Minibinder substitutions against a Deinococcus sensory transduction regulator

The binder covered a surface of the Deinococcus sensory transduction regulator made mostly of β-strands, where aromatic and aliphatic side chains lay among several glutamates. All structures and binding outcomes here were computed, and none was measured.

Target sequence: MKETMHPLVKELIEKLGALDIEAAYEEEVLFAVIRGGASLPDDGLELALSPLELGPRALAVRAQHFLPLPEEEVPDLETLRQRLEEVRDECVFARSVVFREESDEDEGFVLLTDASFLLSDLRPAQIQLLLTGLTLFAEEVLLTIGTLLGAEEDISTKEKN

Starting binder, 63 residues: SLEEILQHPIFQEFVKQKARLSRKLKKKEREGDDSDEGKRRIRRLKMQIYMVKFQMKEFIAAN

The two are predicted to dock like this:
């Protein structure tokens, strides 16, 4: 009823909604589900978007994706870093890091993939360019995950079974 | 030093934020809402906790 939202964030949400992008704003993060990319699943990929005002009519949007990686599912750190370097050369937007999860309940790693996009004036062409960038970024998230985990998945000779 | 970094007011605000989010997550998990909306709320809270944890790690590395 009276929750205040920054006008540029409100405008961004409205314009994404006009393009049928499911989005929710919680705790200063805009969660948006990106669909339609050639390699994206039908139900899309949810990204965390952190808008930052750069000026009267300018925003930076940082897109992030976090994936928990149980320690037993990842290769050693040297192999992991090598795979991250290899996929980085194939990404236009995405940068990826892995950090050790220190939690009361869980131990392991978290894969963070992120990119930043600049918008001016929130004009329709700028919003379309953002959506194109987010779609490509979402595909790069999946490529990164597949590169890191695909080498751990065995092509089993169990196809006889 | 590491002790000074951990006692820094900015780092302590991250600690408080993480604790608040963790309590909210445990409350939502106890409510047991298995609907799609309930599952989304849990996932989003988990992502926000990861964001704070990463900010804490970046703060330590920068100082």
């Amino acid at each position: 009823m009276k929750e205040t939202m920054h006008p540029l964030v409100k405008e961004l949400i409205e314009k994404l909604g006009a393009l049928d992008i499911e989005a929710a704003y919680e705790e200063e993060v805009l969660f948006a589900v990106i669909r339609g990319g050639a390699s994206l699943p039908d139900d899309g990929l949810e990204l965390a978007l952190s808008p930052l005002e750069l000026g009267p009519r300018a925003l930076a949007v940082r897109a992030q994706h976090f994936l928990p990686l149980p320690e037993e599912e990842v290769p050693d750190l040297e192999t992991l870093r090598q795979r991250l370097e290899e996929v980085r050369d194939e990404c236009v937007f995405a940068r990826s890091v892995v950090f050790r999860e220190e939690s009361d309940e869980d131990e392991g790693f978290v894969l963070l993939t992120d990119a930043s996009f600049l918008l001016s004036d929130l004009r329709p062409a700028q919003i379309q360019l953002l959506l194109t960038g987010l779609t490509l970024f979402a595909e790069e998230v999946l490529l990164t995950i597949g590169t890191l985990l695909g080498a751990e998945e065995d092509i089993s000779t169990k196809e006889k079974n | 030093s590491l002790e000074e970094i951990l006692q820094h007011p900015i780092f302590q605000e991250f600690v408080k934020q993480k604790a608040r989010l963790s309590r909210k997550l445990k409350k939502k998990e106890r409510e047991g809402d298995d609907s799609d909306e309930g599952k989304r709320r849990i996932r989003r809270l988990k992502m926000q906790i990861y964001m704070v944890k990463f900010q804490m790690k970046e703060f330590i590395a920068a100082n």

At the start, the binder's third helix laid Met47, Gln48, Tyr50, Met51 and Phe54 across a patch including target Val29, Phe31, Phe66 and Phe99. Binder Arg40, Arg43, Arg44 and Lys53 formed salt bridges with target glutamates, as did Lys24 in helix 2. Each round modified the reference, meaning the best design so far, and was compared with it.

In round 1, the predicted effect of K24Y/R44H on affinity was detrimental. Binder Lys24 had paired with target Glu27, while Arg44 had bridged target Glu26 and Glu46 and rested against Phe31. The variant could not be placed reliably. Losing positive charge beside these glutamates was a plausible cause, though the two substitutions were not separated.

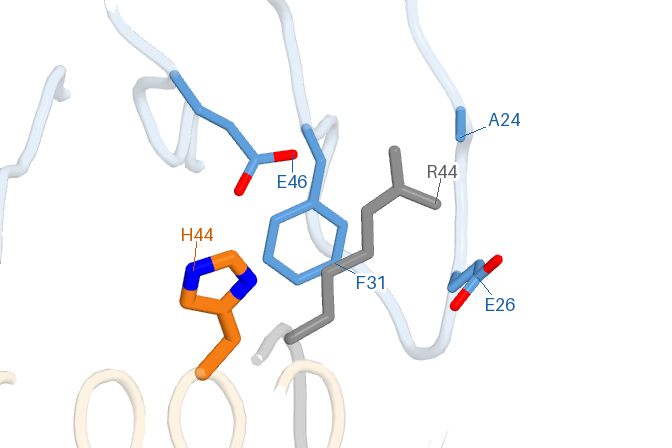
R44H, with the old side chain in gray, the new one in orange, and target Glu26, Phe31 and Glu46 in blue. These views use one predicted model apiece and draw its polar contacts as dashes; the discussion ignores those that don't recur across predictions.

In round 2, Y50R/M51F appeared to impair modelled binding. Binder Tyr50 had lain against target Phe66, Pro68 and Val110, and binder Met51 against target Val29, Ala48 and Phe66. No dependable pose emerged, so disruption of this nonpolar patch was only an inference.

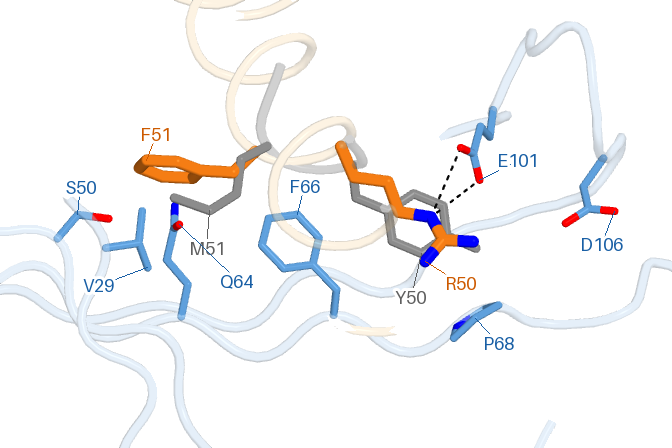
Y50R/M51F near target Val29, Phe66, Pro68 and Glu101.

In a word, the prediction for R43Q/M51F in round 3 was worse. The pair removed the charge that binder Arg43 had offered target Glu46 and put a rigid ring in place of flexible Met51. The binding mode was uncertain, and either change could have been responsible.

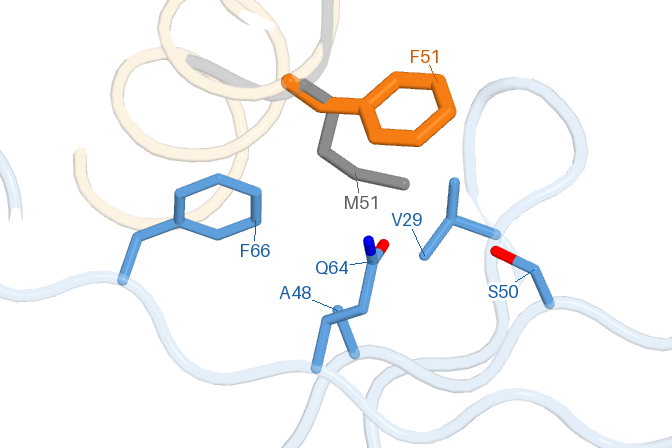
M51F, laid onto the earlier design's pose, with target Val29, Ala48 and Phe66.

With Q48W present in round 4, the binder's hold was expected to loosen. Binder Gln48 had hydrogen-bonded to the backbone of target Glu26 and fitted against Glu27 and Phe31. Tryptophan may have been too bulky for that space, although there was no trustworthy pose to confirm it.

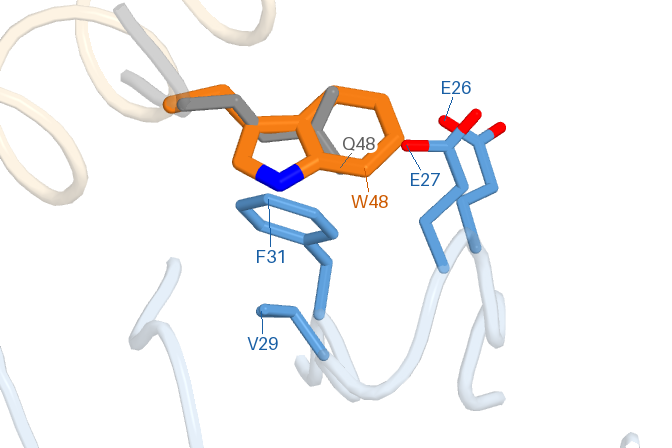
Q48W beside target Glu26, Glu27, Val29 and Phe31.

Round 5 altered the binder by F54R, and its predicted grip stayed about the same. Binder Phe54 had touched target Phe99 and Leu112, whereas arginine kept only Leu112. Binder Lys57 also left target Phe99, while binder Lys53 gained a hydrogen bond to target Ser103, perhaps in compensation. The starting design remained the reference.

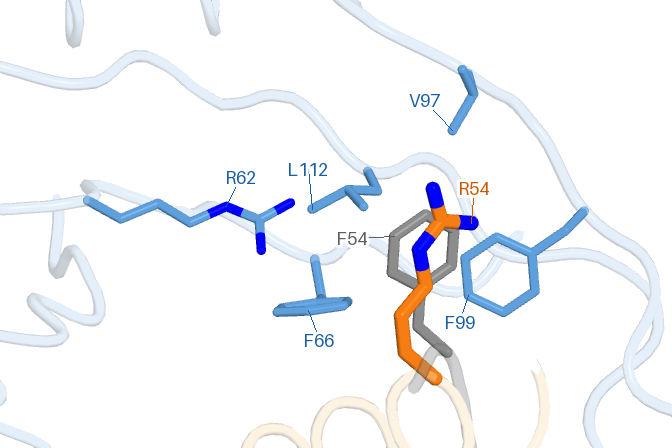
F54R among target Arg62, Val97, Phe99 and Leu112.

In round 6, the computed effect of Q17R on affinity was beneficial. Gln17, in binder helix 2, had made no lasting contact with the target. Arginine, a longer hydrogen-bond donor, reached the backbone of target Glu27, and its charge probably suited that acidic loop. Q17R was carried into the reference.

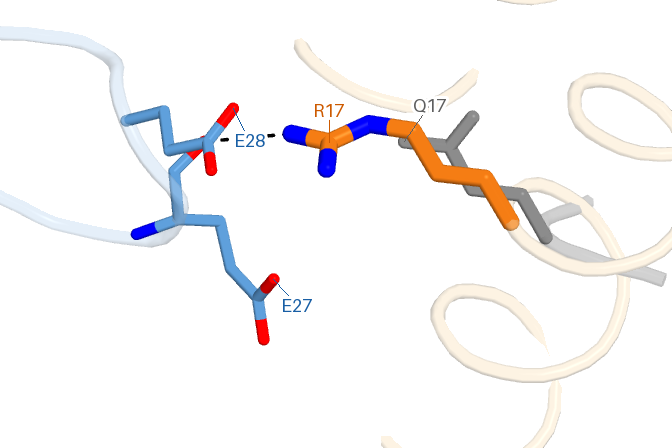
Q17R with target Glu27 and Glu28.

In round 7, M51F alone appeared to impair predicted binding severely. Binder Met51 had nestled among target Val29, Ala48 and Phe66, and with phenylalanine no convincing pose was found. The site seemed to accept a flexible chain more readily than a ring, which may also have contributed in rounds 2 and 3.

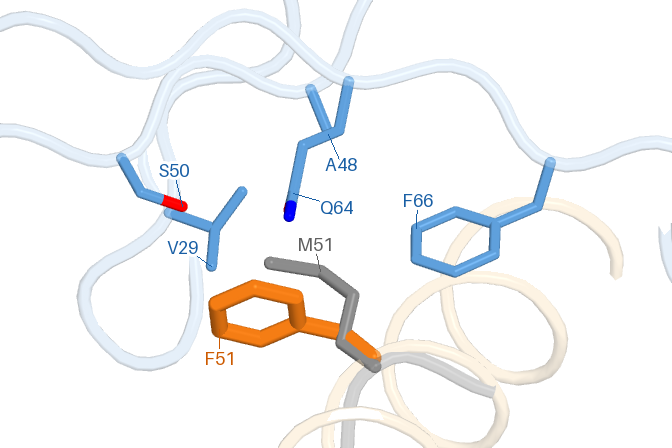
M51F facing target Val29, Ala48, Gln64 and Phe66.

Put briefly, the prediction for R40N/Y50F in round 8 was far worse. In the reference, binder Arg40 had no stable partner, while Tyr50 lay against target Phe66 and Val110. That cast some suspicion on the loss of the tyrosine hydroxyl, but the variant's placement was unresolved and the contacts did not explain so large a drop.

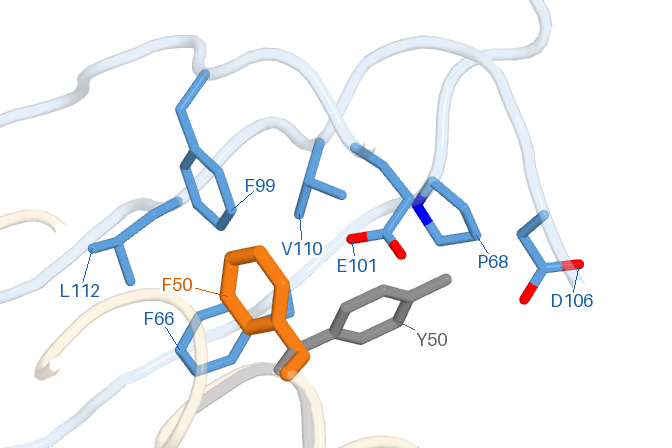
Y50F, laid onto the earlier design's pose, with target Phe66, Pro68, Asp106 and Val110.

With R17H/R40N in place in round 9, the hold on the target was predicted to loosen. Binder His17 only grazed target Glu27, giving up arginine's backbone hydrogen bond. Position 40 had no consistent contact before or after, so the shorter side chain at 17 was the likelier cause.

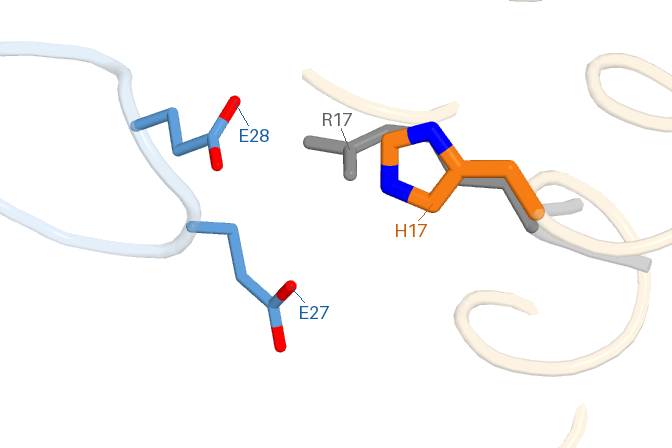
R17H beside target Glu27 and Glu28.

Round 10 changed the binder by M47Q/Q48V, and its modelled grip tightened greatly. Binder Met47 had leaned only on target Phe31. Glutamine kept that contact, added packing against target Phe66 and hydrogen-bonded to its backbone. Binder Val48 gave up the hydrogen bond to target Glu26 but retained Glu27 and Phe31 and added Val29, a natural partner for a small nonpolar side chain. Either substitution could have helped, and both joined Q17R in the reference.

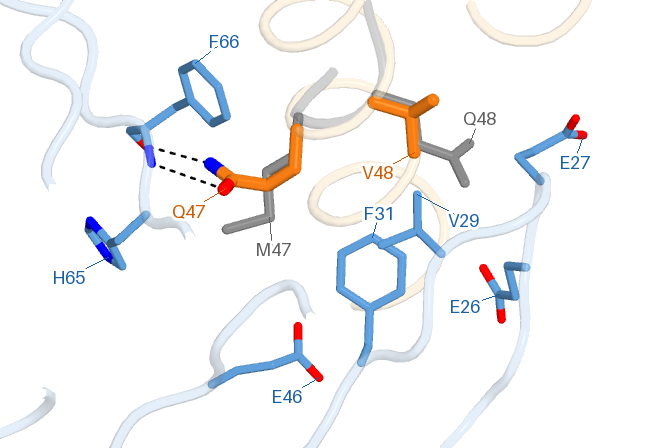
M47Q/Q48V with target Glu26, Glu27, Val29, Phe31 and Phe66.

In round 11, the expected effect of L45R/K57T on affinity was strongly detrimental. Binder Leu45 had merely brushed target Glu27, whereas Lys57 had lain along target Phe99 and hydrogen-bonded to the backbone of Arg100. Threonine was probably too short to do the same, but the variant had no reliable pose and a cost from Arg45 could not be excluded.

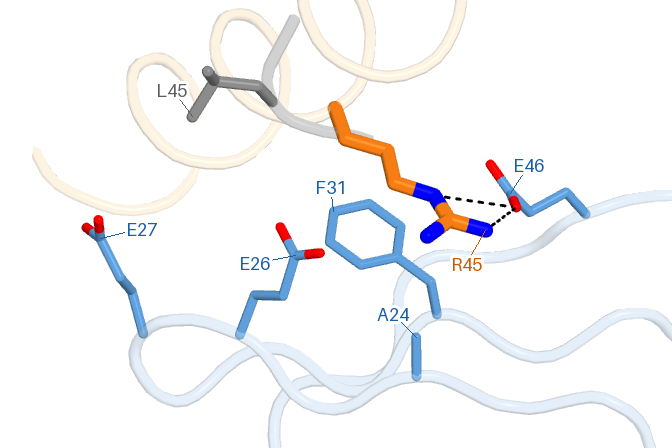
L45R near target Glu26, Glu27 and Phe31.

In round 12, R43K/K53I appeared to have little effect on computed binding. The salt bridges from binder Arg43 to target Glu46 and from binder Lys53 to target Glu101 both disappeared. Lys43 found no steady partner, and Ile53 settled against target Phe99. Either the bridges mattered little or the new packing offset them. The reference was unchanged.

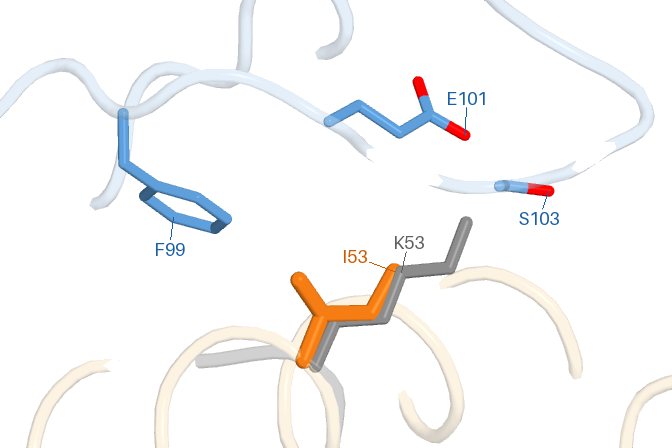
K53I with target Phe99, Glu101 and Ser103.

In short, Q47M/F54D in round 13 was predicted to be far worse. Binder Met47 kept target Phe31 but lost Phe66. Binder Asp54 formed a salt bridge with target Arg62 and retained Leu112, but gave up the ring's contacts with Val97 and Phe99. Binder Lys57 also lost its bond to target Arg100, and binder Glu29 came near the like-charged target Glu105. The cost could not be assigned to one substitution.

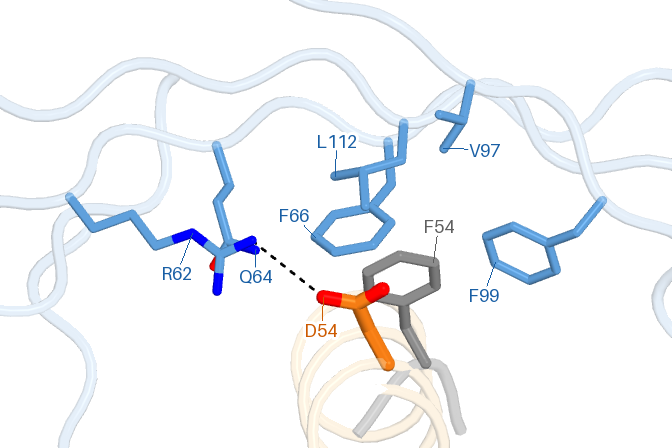
F54D among target Arg62, Val97, Phe99 and Leu112.

With Y50R/E58F present in round 14, the binder's hold was expected to loosen sharply. Binder Arg50 kept target Phe66 and Val110 and paired with Glu101, but lost Pro68. Binder Glu58 had only skimmed target Arg62, and phenylalanine there made no persistent contact. Binder Arg44 also stopped packing against target Glu46. The added salt bridge apparently did not make up for the combined changes.

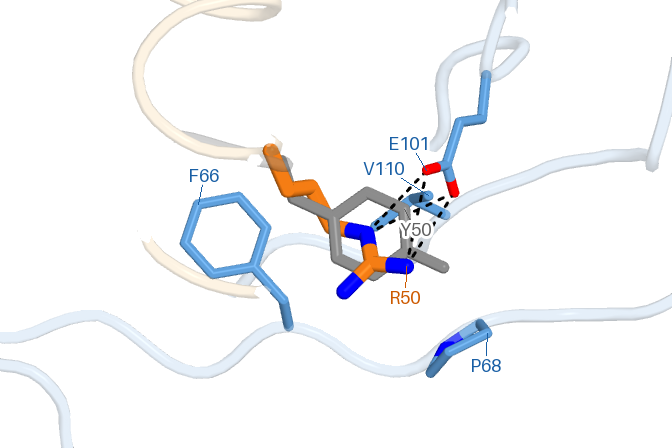
Y50R beside target Phe66, Pro68, Glu101 and Val110.

Round 15 altered the binder by Y50K, and its predicted grip loosened. Binder Lys50 kept target Phe66 and paired with Asp106, but lost Pro68 and Val110. Binder Gln47 lost its backbone hydrogen bond and Arg44 its packing against target Glu46, although binder Lys24 and Met51 gained packing against target Glu27 and Ala48, respectively. A broad ring seemed to serve this site better than a slender charged chain.

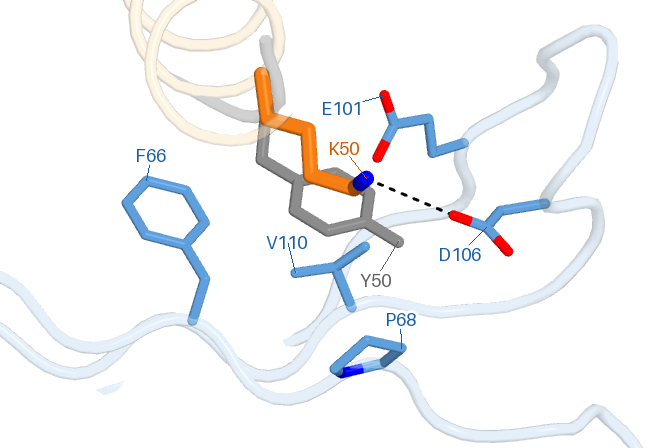
Y50K near target Phe66, Pro68, Asp106 and Val110.

In round 16, the predicted effect of Q47L on affinity was strongly detrimental. Like methionine, leucine at binder position 47 touched target Phe31 without engaging Phe66. Binder Arg44 lost packing against target Glu46 and binder Lys57 its bond to target Arg100, while binder Tyr50 gained contact with target Glu101. This single change suggested that the glutamine amide mattered, since neither nonpolar side chain could hydrogen-bond to the target's backbone.

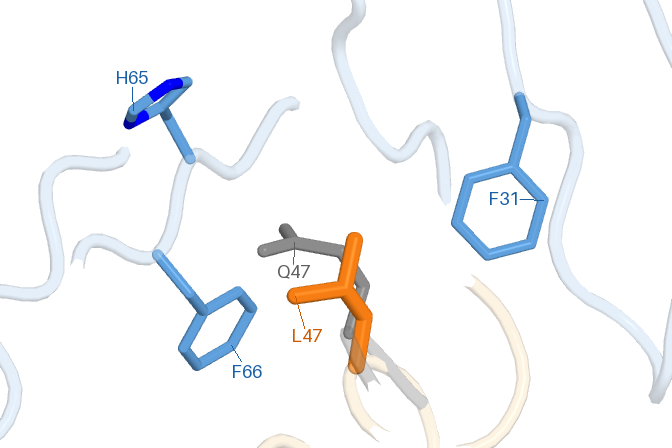
Q47L with target Phe31, His65 and Phe66.

The best design overall was that of round 10, carrying Q17R/M47Q/Q48V. It ranked far above the start, and its interface was predicted with confidence.

Final binder: SLEEILQHPIFQEFVKRKARLSRKLKKKEREGDDSDEGKRRIRRLKQVIYMVKFQMKEFIAAN

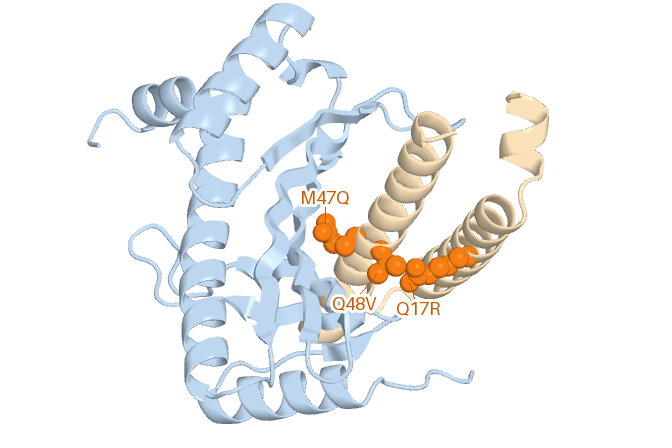
The final complex, with the target in pale blue, the binder in pale orange and the side chains changed by Q17R/M47Q/Q48V as orange spheres.

The predictions favored a binder that combined close packing with hydrogen bonds to the target's backbone. The clearest polar preferences were for glutamine at binder position 47, reaching target Phe66, and arginine at 17, reaching target Glu27. For packing, they favored flexible methionine at 51 against target Val29 and Phe66, and tyrosine at 50 over target Phe66, Pro68 and Val110. Compact valine at 48 fitted against target Val29 and Phe31, though it was never tested alone.

Around that center, the favored design kept long basic side chains: binder Lys24 and Arg44 facing target glutamates, and Lys57 reaching the backbone of target Arg100. Support for these came only from paired substitutions. Binder positions 43 and 53 tolerated lysine and isoleucine together, and 54 accepted arginine in place of phenylalanine. The predictions disfavored large rings at 48 and 51, leucine at 47 and lysine at 50, with less direct evidence against aspartate at 54. Variants that traded aromatic packing for a new salt bridge consistently ranked lower.